Engineer: How does an antibody grip a surface that mixes acidic side chains with exposed hydrophobic ones on its helices, beside strands bearing tyrosines and an arginine? That is the problem posed by this site on toxin HicA from Candidatus Paceibacterota.

The target sequence, possibly a single domain, is: MTKRAKRVKKLSTSPENIRFEVLDAILLEHGFICRQPSSGSSHYIYYKKKKQITVPYKRPFIKEVYIKRVRELIEDEKK

The starting antibody Fv is: VH: EVQLQQSGPELVKPGASVKISCKASGYTSPRAYYNWVKQSHGKSLEWIGNILSGSDYISYNQKFKGKATLTVDKSSTTAYMELRSLTSEDSAVYYCTRTSRLPRDKNYWGQGTTLTVSS VL: DIVMTQSHKFMSTSVGDRVSITCKASQDIRDFVAWYQQKPGQSPKLLIYSASNRQTGVPDRFTGSGSGTDFTFTISSVQAEDLAVYYCQQDFEYPFTFGGGTKLEIK

Backbone model:
């Protein structure tokens, strides 16, 4: 299993333990383009055609609601 | 600050391949996009594709699929573009660019590599 | 692919003048536009990103505006060193695409 496939699998198997950097990599690797945040903003906007998600930066782990949303966005592409 | 040094000019025959390098110095960011851009003489800029260092992700402009192959070395400090099956239409200046991920920051361009394909 | 159109290939101006260069996208791209300057014999340099944000180190006379499909790049008081070709670029969706460029000539 590739590193990419392992990262994507974590969205389902360990959704409470996803660091921002992992979620960022997953989105970028699925063709999302990240809009640069305003100076001082912690909100990253990921965009692909009509799909969009805003993810607040947080340590150590991103809130699970965003993980579930990213999983949904990626699954819709497979359909 | 990041500086990008591209490999020198290339004069090649049709049908050959060439591999252009782009070395980043002064690097401090953990991840970056390396983009490649073609500029034919007297013409606009064409985006060839990009590669995200530290990842398997590569995006190609469909126009350049099969022509260009993008790689980055394991240290993520040198990006490469290989152009194959060269024709005179591939004669151009080729730029690499680098955009860091975090903190969100600057876009840097290499000095360009002139490719001349002649019989 | 998203087509970026710069309607003027050439513009002539004088030092001290205000000049505006336009770019039109073939579809709504929100504010995902960058502006580049390419001086003679040099590589392109990013001046403006996200339609209106000035890159670090870029003088205040360079500004950008617009959203959706219509974008404008403005030099408030042209300097002699601003002789260049100016390109818009969309970074809304792959493949990224550039406008045809507008060459600014100084009288």
């Amino acid at each position: 299993m590739t590193k990419r496939a392992k990262r994507v699998k974590k969205l389902s198997t360990s959704p409470e333990n996803i660091r921002f950097e992992v979620l960022d990599a997953i989105l970028l690797e699925h063709g999302f383009i990240c809009r640069q945040p305003s100076s001082g903003s912690s909100h990253y906007i990921y965009y692909k055609k009509k799909k969009q998600i805003t993810v607040p930066y947080k340590r150590p782990f991103i809130k699970e609601v965003y993980i579930k949303r990213v999983r949904e966005l990626i699954e819709d592409e497979k359909k | 600050e990041v500086q990008l040094q591209q490999s020198g000019p290339e004069l090649v025959k049709p049908g050959a391949s060439v591999k252009i390098s782009c070395k980043a110095s002064g690097y401090t960011s953990p991840r970056a996009y390396y983009n490649w851009v073609k500029q034919s003489h007297g013409k606009s800029l064409e985006w060839i594709g990009n590669i995200l260092s530290g990842s398997d992700y590569i995006s190609y402009n469909q126009k350049f699929k099969g022509k260009a192959t993008l790689t980055v070395d394991k240290s993520s400090t040198t990006a490469y573009m290989e152009l194959r099956s060269l024709t005179s239409e591939d004669s151009a200046v080729y730029y690499c660019t680098r955009t860091s991920r975090l903190p969100r920051d600057k876009n840097y361009w290499g000095q360009g590599t002139t490719l001349t394909v002649s019989s | 692919d998203i087509v970026m159109t710069q309607s003027h290939k050439f513009m002539s101006t004088s030092v001290g003048d205000r000049v505006s260069i336009t770019c039109k996208a073939s579809q709504d791209i929100r504010d995902f536009v960058a502006w580049y300057q390419q001086k003679p014999g040099q590589s392109p340099k990013l001046l403006i990103y996200s339609a209106s944000n000035r890159q670090t180190g870029v003088p205040d006379r360079f500004t950008g505006s617009g959203s959706g499909t219509d974008f404008t790049f403005t030099i408030s008081s042209v300097q002699a060193e601003d002789l260049a070709v100016y390109y818009c670029q969309q970074d809304f969706e792959y493949p990224f695409t550039f406008g045809g460029g507008t060459k600014l000539e100084i009288k």

Analyst: All the structures and binding outcomes here are computational estimates, and none has been measured. Numbering runs sequentially along each chain rather than by an antibody scheme. Residues marked heavy or light are the antibody's, and the rest are the target's. Each round is compared with the incumbent, the best design so far.

Engineer: The first round pairs heavy L102I with light F96W. The leucine, in CDR-H3, rests against target F20 and Y44, and the phenylalanine, in CDR-L3, against I33. What happens?

Analyst: Predicted binding is reduced, and no reliable pose emerges. Earlier branching in isoleucine or the extra bulk of tryptophan could spoil the fit, but their effects cannot be separated.

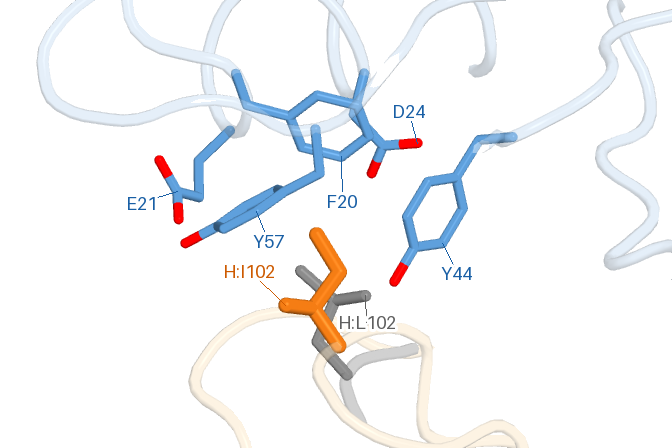
Heavy L102I near target F20, Y44 and Y57, with the old side chain gray, the new one orange and target residues blue. Throughout, dashed lines are the polar contacts of just the one model drawn; the text follows the consensus of the predictions, so the two can differ.

Engineer: What about heavy I58T, in CDR-H2, where isoleucine has no lasting contact with the target?

Analyst: Predicted binding is unchanged. Threonine makes no lasting contact either, and heavy S55 stops packing against E29 at no apparent cost. The starting design stays.

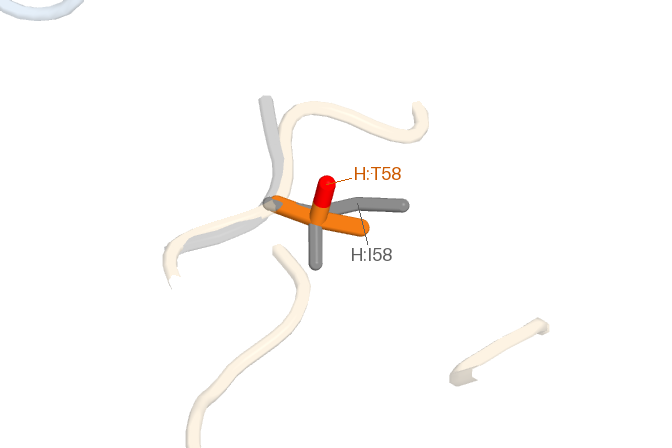
Heavy I58T, with the old binder laid onto the new pose and no target residue close enough to draw.

Engineer: Next come heavy R31M and light E93Y. The CDR-H1 arginine grazes E21, D24 and A25, while the glutamate brushes I33 and K49.

Analyst: The pair is predicted to diminish binding. There is no dependable pose to inspect. Each substitution removes a charge near an opposite one on the target, so either might forfeit some attraction.

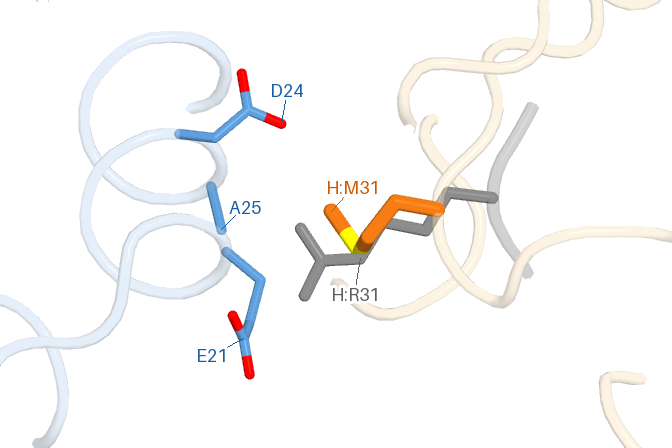
Heavy R31M beside target E21, D24 and A25.

Engineer: Light Y94, in CDR-L3, lies against I33. What does light Y94F do?

Analyst: The modelled interaction holds level. Phenylalanine touches G31 as well as I33, and light Q55 gains a hydrogen bond to Q36. The hydroxyl seems dispensable, but removing it earns no place in the incumbent.

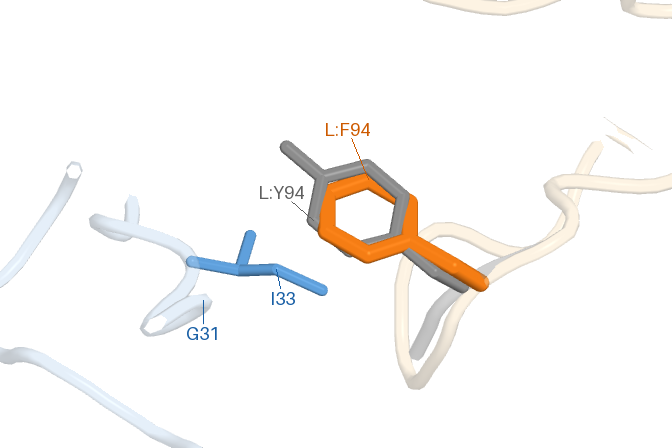
Light Y94F beside target G31 and I33.

Engineer: Heavy S55, in CDR-H2, hydrogen-bonds to E29 and packs against it. How does heavy S55E fare?

Analyst: Predicted binding stays about the same. The glutamate forms a salt bridge with R7 but sits near the like charge of E29, and the two effects may cancel. Elsewhere, new hydrogen bonds to Y44 and R35 come with lost packing on L28 and F20.

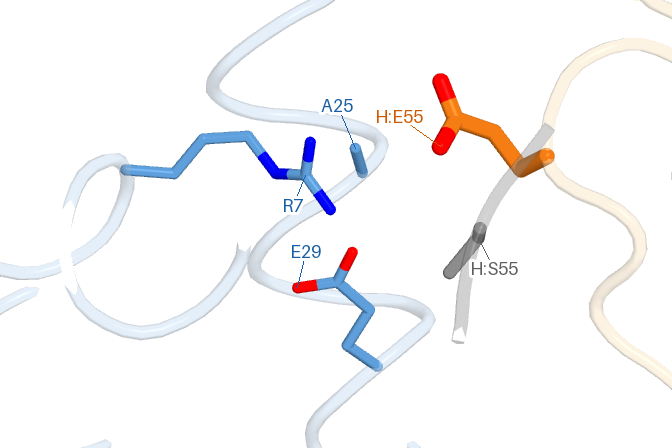
Heavy S55E near target R7, A25 and E29.

Engineer: And heavy D105A? That CDR-H3 aspartate only skims Q36.

Analyst: It makes no appreciable difference to predicted binding. Alanine settles against Q36, heavy D56 gains a salt bridge with R4, and the backbone of heavy R101 bonds to Y44. Added contacts do not guarantee a better prediction.

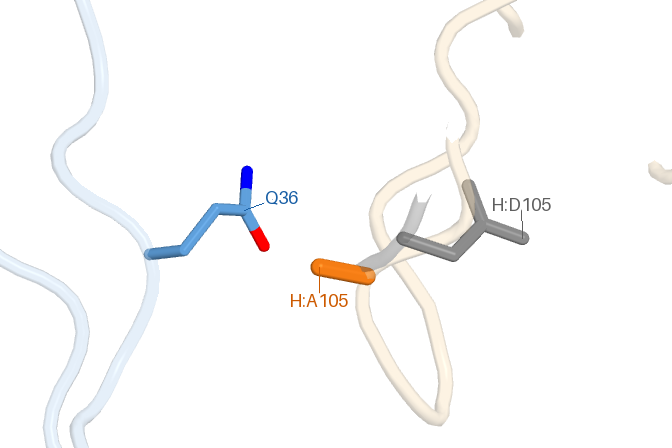
Heavy D105A beside target Q36.

Engineer: Back at the tyrosine that leans on I33, what comes of light Y94N?

Analyst: Predicted binding is unchanged again. Asparagine keeps no consistent target contact, while light D31 gains packing against R35. Since the ring can go too, this position probably contributes little. The starting design remains the incumbent.

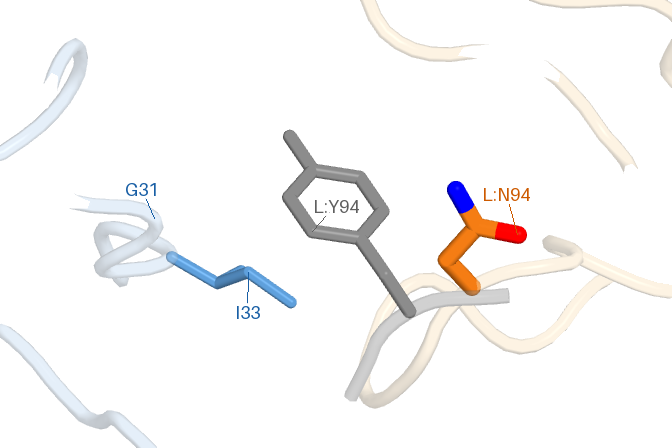
Light Y94N near target G31 and I33.

Engineer: Now take heavy S55A with heavy R101F. The serine bonds to E29, and the CDR-H3 arginine forms a salt bridge with D24 while touching L28 and C34.

Analyst: The modelled interaction is about as strong as before, so neither is kept. The pose shifts, alanine loses contact, and phenylalanine lies against C34, Q36 and Y44. Heavy L102 leaves F20 and Y44, while heavy Y57 bonds to the L28 backbone. The new arrangement may compensate for the missing salt bridge.

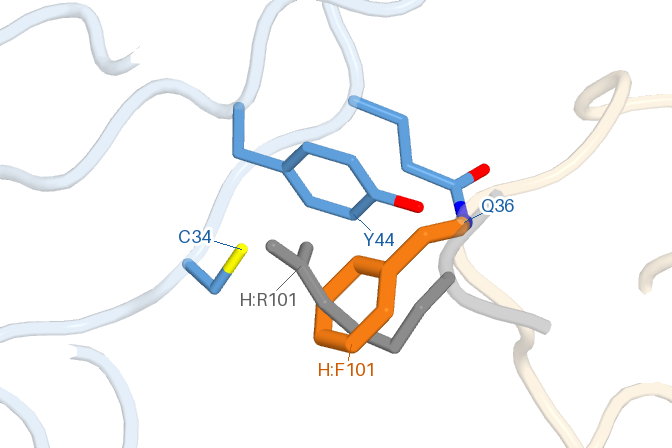
Heavy R101F near target C34, Q36 and Y44, with the old binder laid onto the new pose.

Engineer: Suppose heavy R31Y joins heavy I58T. The arginine sits at the fringe of E21, D24 and A25, and the isoleucine has no regular partner.

Analyst: This is predicted to boost binding, and both enter the incumbent. Tyrosine packs against E21 and D24 and hydrogen-bonds to D24 and the backbone of E21 and A25. Threonine still has no partner and was neutral alone, so tyrosine probably deserves the credit, offering the helix both a flat ring and a hydroxyl. Heavy P103 also gains contact with Y44 as heavy L102 loses it, and light F96 leaves I33.

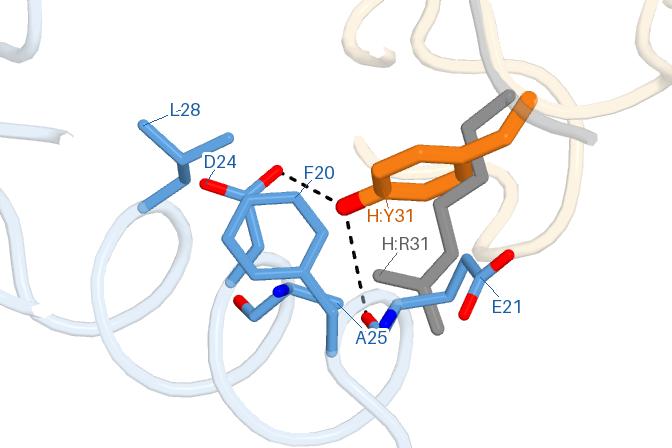
Heavy R31Y near target E21, D24 and A25, with the old binder laid onto the new pose.

Engineer: In this incumbent, heavy L102 nestles against target F20, E21 and Y57. What about heavy L102H?

Analyst: The modelled interaction gets weaker. Histidine makes only glancing contact with target Y44 and Y57, and heavy Y31 loses its hold on D24 and its bond to the E21 backbone. A polar ring seems a poor match for this largely aromatic patch, and the disturbance appears to spread to the neighbouring loop.

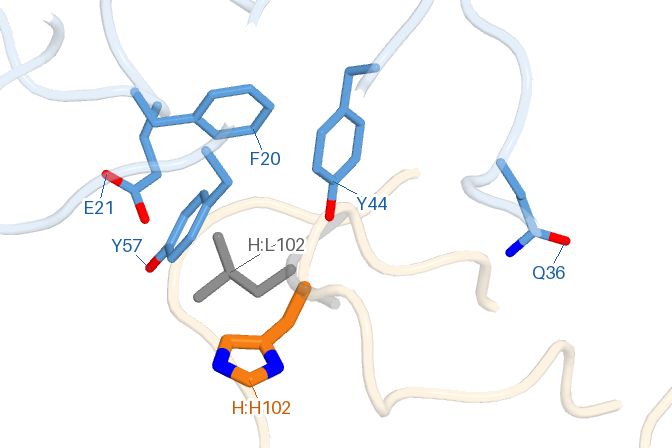
Heavy L102H among target F20, E21, Y44 and Y57.

Engineer: Heavy S55A and heavy R101F return on this background. The serine now just brushes R7, A25 and E29. The arginine pairs with D24, touches C34 and Y44, and hydrogen-bonds to Q36 and, through its backbone, to Y44.

Analyst: Here they are predicted to diminish binding sharply, leaving no credible pose. Perhaps the shift that accommodated them earlier is incompatible with heavy Y31 on the helix. The arginine has more contacts to lose, but neither substitution appears alone. A pair tolerated on one background can be costly on another.

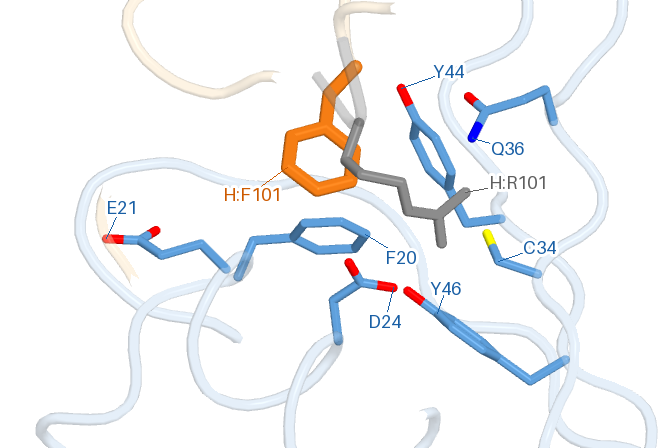
Heavy R101F near target D24, C34, Q36 and Y44.

Engineer: Heavy Y33, in CDR-H1, rests on L28. What follows from heavy Y33N?

Analyst: Predicted binding barely moves. Asparagine has no lasting target contact, and heavy Y57 loses its bond to the L28 backbone, so neither interaction looks essential. The incumbent keeps its tyrosine.

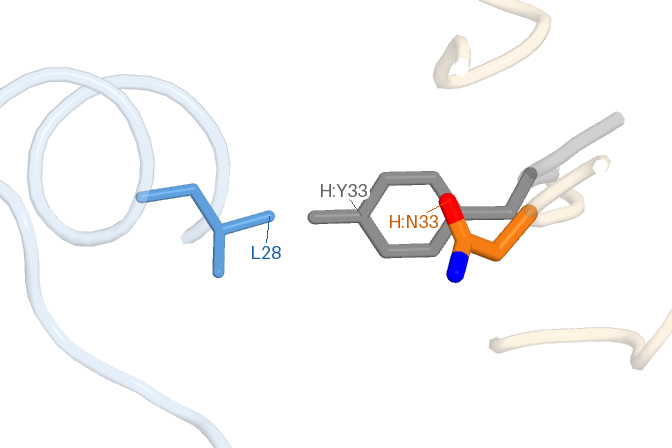
Heavy Y33N beside target L28.

Engineer: And heavy L52K, where the CDR-H2 leucine grazes A25 and L28?

Analyst: That variant is expected to be a weaker binder. Lysine packs against L28, but the pose moves, heavy Y31 loses its bond to D24, and heavy L102 comes off F20. A long, charged side chain beside two nonpolar residues may push the antibody out of register.

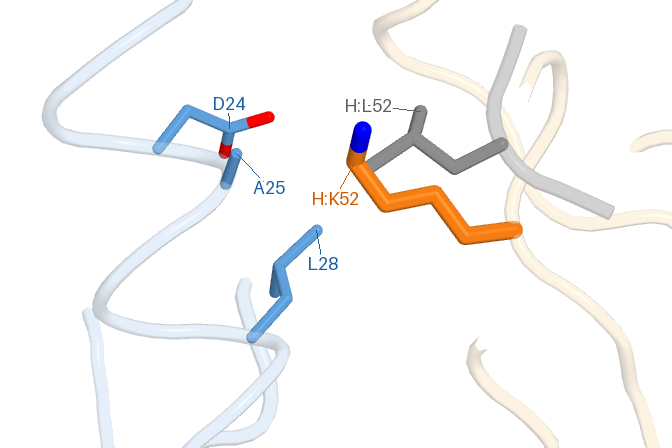
Heavy L52K near target D24, A25 and L28.

Engineer: Consider heavy Y57Q with light D91Y. The CDR-H2 tyrosine touches L28 and E29 and bonds to the L28 backbone. The CDR-L3 aspartate lies at the edge of I33.

Analyst: Predicted binding is improved, and both are carried forward. Glutamine keeps the packing on L28 and E29 without that hydrogen bond. The new tyrosine has no consistent target contact, yet light F32 gains C34 and light F92 gains I33. Better seating of the light loops is plausible, though neither substitution can be credited individually.

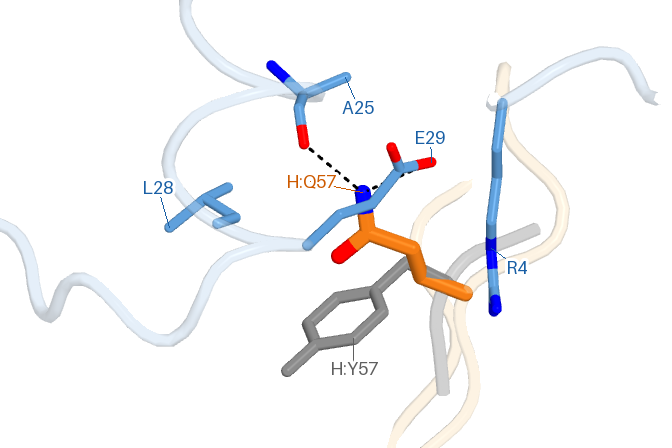
Heavy Y57Q near target R4, A25, L28 and E29.

Engineer: What of heavy D56Y with light D31S? The heavy aspartate hardly reaches K3, while the light one, in CDR-L1, packs against R35 and forms a salt bridge with it.

Analyst: The modelled interaction gets much weaker, with no trustworthy pose. Losing the charge partner of R35 is a likely cause, although the bulky tyrosine could also interfere.

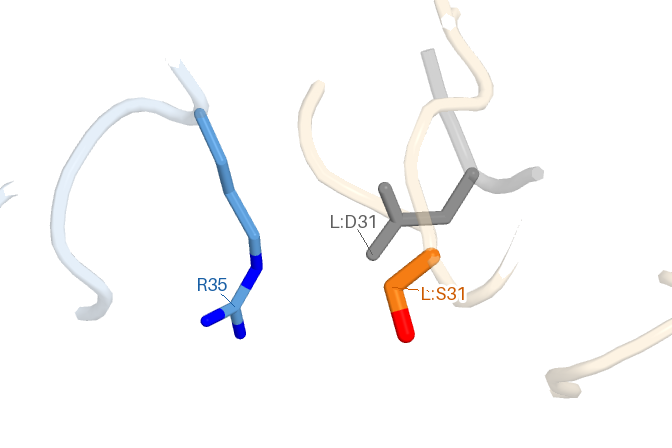
Light D31S beside target R35.

Engineer: Heavy S100, in CDR-H3, makes only slight contact with Q36. How does heavy S100G do?

Analyst: It is expected to be a stronger binder and becomes the incumbent. Glycine still only skims Q36, and heavy L52 gains packing on A25, which hardly explains the result. Glycine may give the loop more room or allow a more favorable backbone conformation.

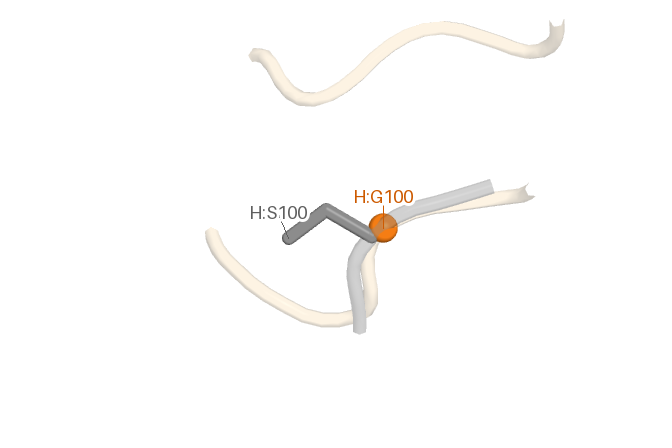
Heavy S100G, with no target residue close enough to draw.

Engineer: Then heavy G100H comes with light D31M. The glycine is at the margin of Q36, and the aspartate still holds R35 by packing and charge.

Analyst: Predicted binding is greatly reduced, and no convincing pose is found. Histidine may crowd the loop, and methionine cannot form the salt bridge. Both pairs that remove light D31 fare badly, which implicates it without isolating it.

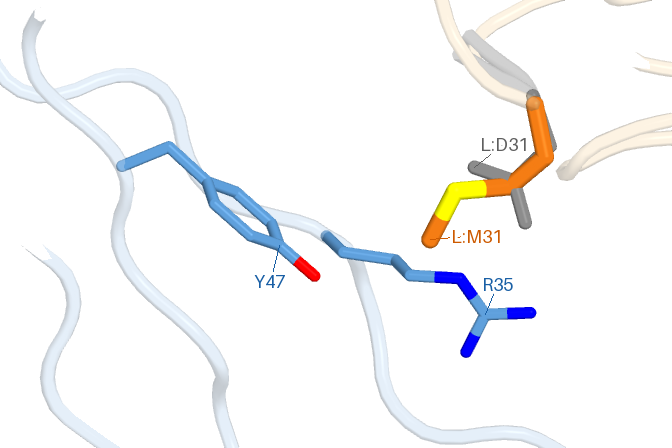
Light D31M near target R35 and Y47, with the variant laid onto the earlier design's pose.

Engineer: Which design comes out best overall?

Analyst: The one carrying heavy R31Y, Y57Q, I58T and S100G with light D91Y. It is expected to be a much stronger binder than the starting design, and its interface is predicted with confidence.

Its sequence is: VH: EVQLQQSGPELVKPGASVKISCKASGYTSPYAYYNWVKQSHGKSLEWIGNILSGSDQTSYNQKFKGKATLTVDKSSTTAYMELRSLTSEDSAVYYCTRTGRLPRDKNYWGQGTTLTVSS VL: DIVMTQSHKFMSTSVGDRVSITCKASQDIRDFVAWYQQKPGQSPKLLIYSASNRQTGVPDRFTGSGSGTDFTFTISSVQAEDLAVYYCQQYFEYPFTFGGGTKLEIK

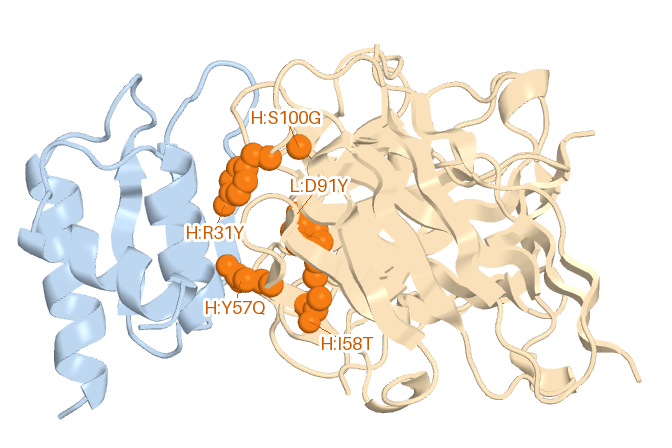
The whole final complex, with the target pale blue, the binder pale orange and side chains that differ from the start shown as orange spheres.

Engineer: So what does this target want from a binder?

Analyst: The predictions favor tyrosine at heavy 31, packing and hydrogen-bonding along E21, D24 and A25, and leucine at heavy 102 against target F20, E21 and Y57, with heavy P103 alongside. Leucine suits heavy 52 beside A25, and glycine suits heavy 100. The best model also has heavy R101 paired with D24 and light D31 with R35, though the evidence for those charges comes from paired substitutions.

Light F32 spreads its ring across I33, C34, R35 and Y47, with light F92 also on I33. Heavy Q57 and light Y91 are favored as a pair, while heavy 33, 58 and 105 and light 94 tolerate the changes tried. The predictions argue against lysine at heavy 52 and histidine at heavy 102 and, less certainly, against bulk at heavy 100 or giving up either salt bridge once heavy Y31 is in place.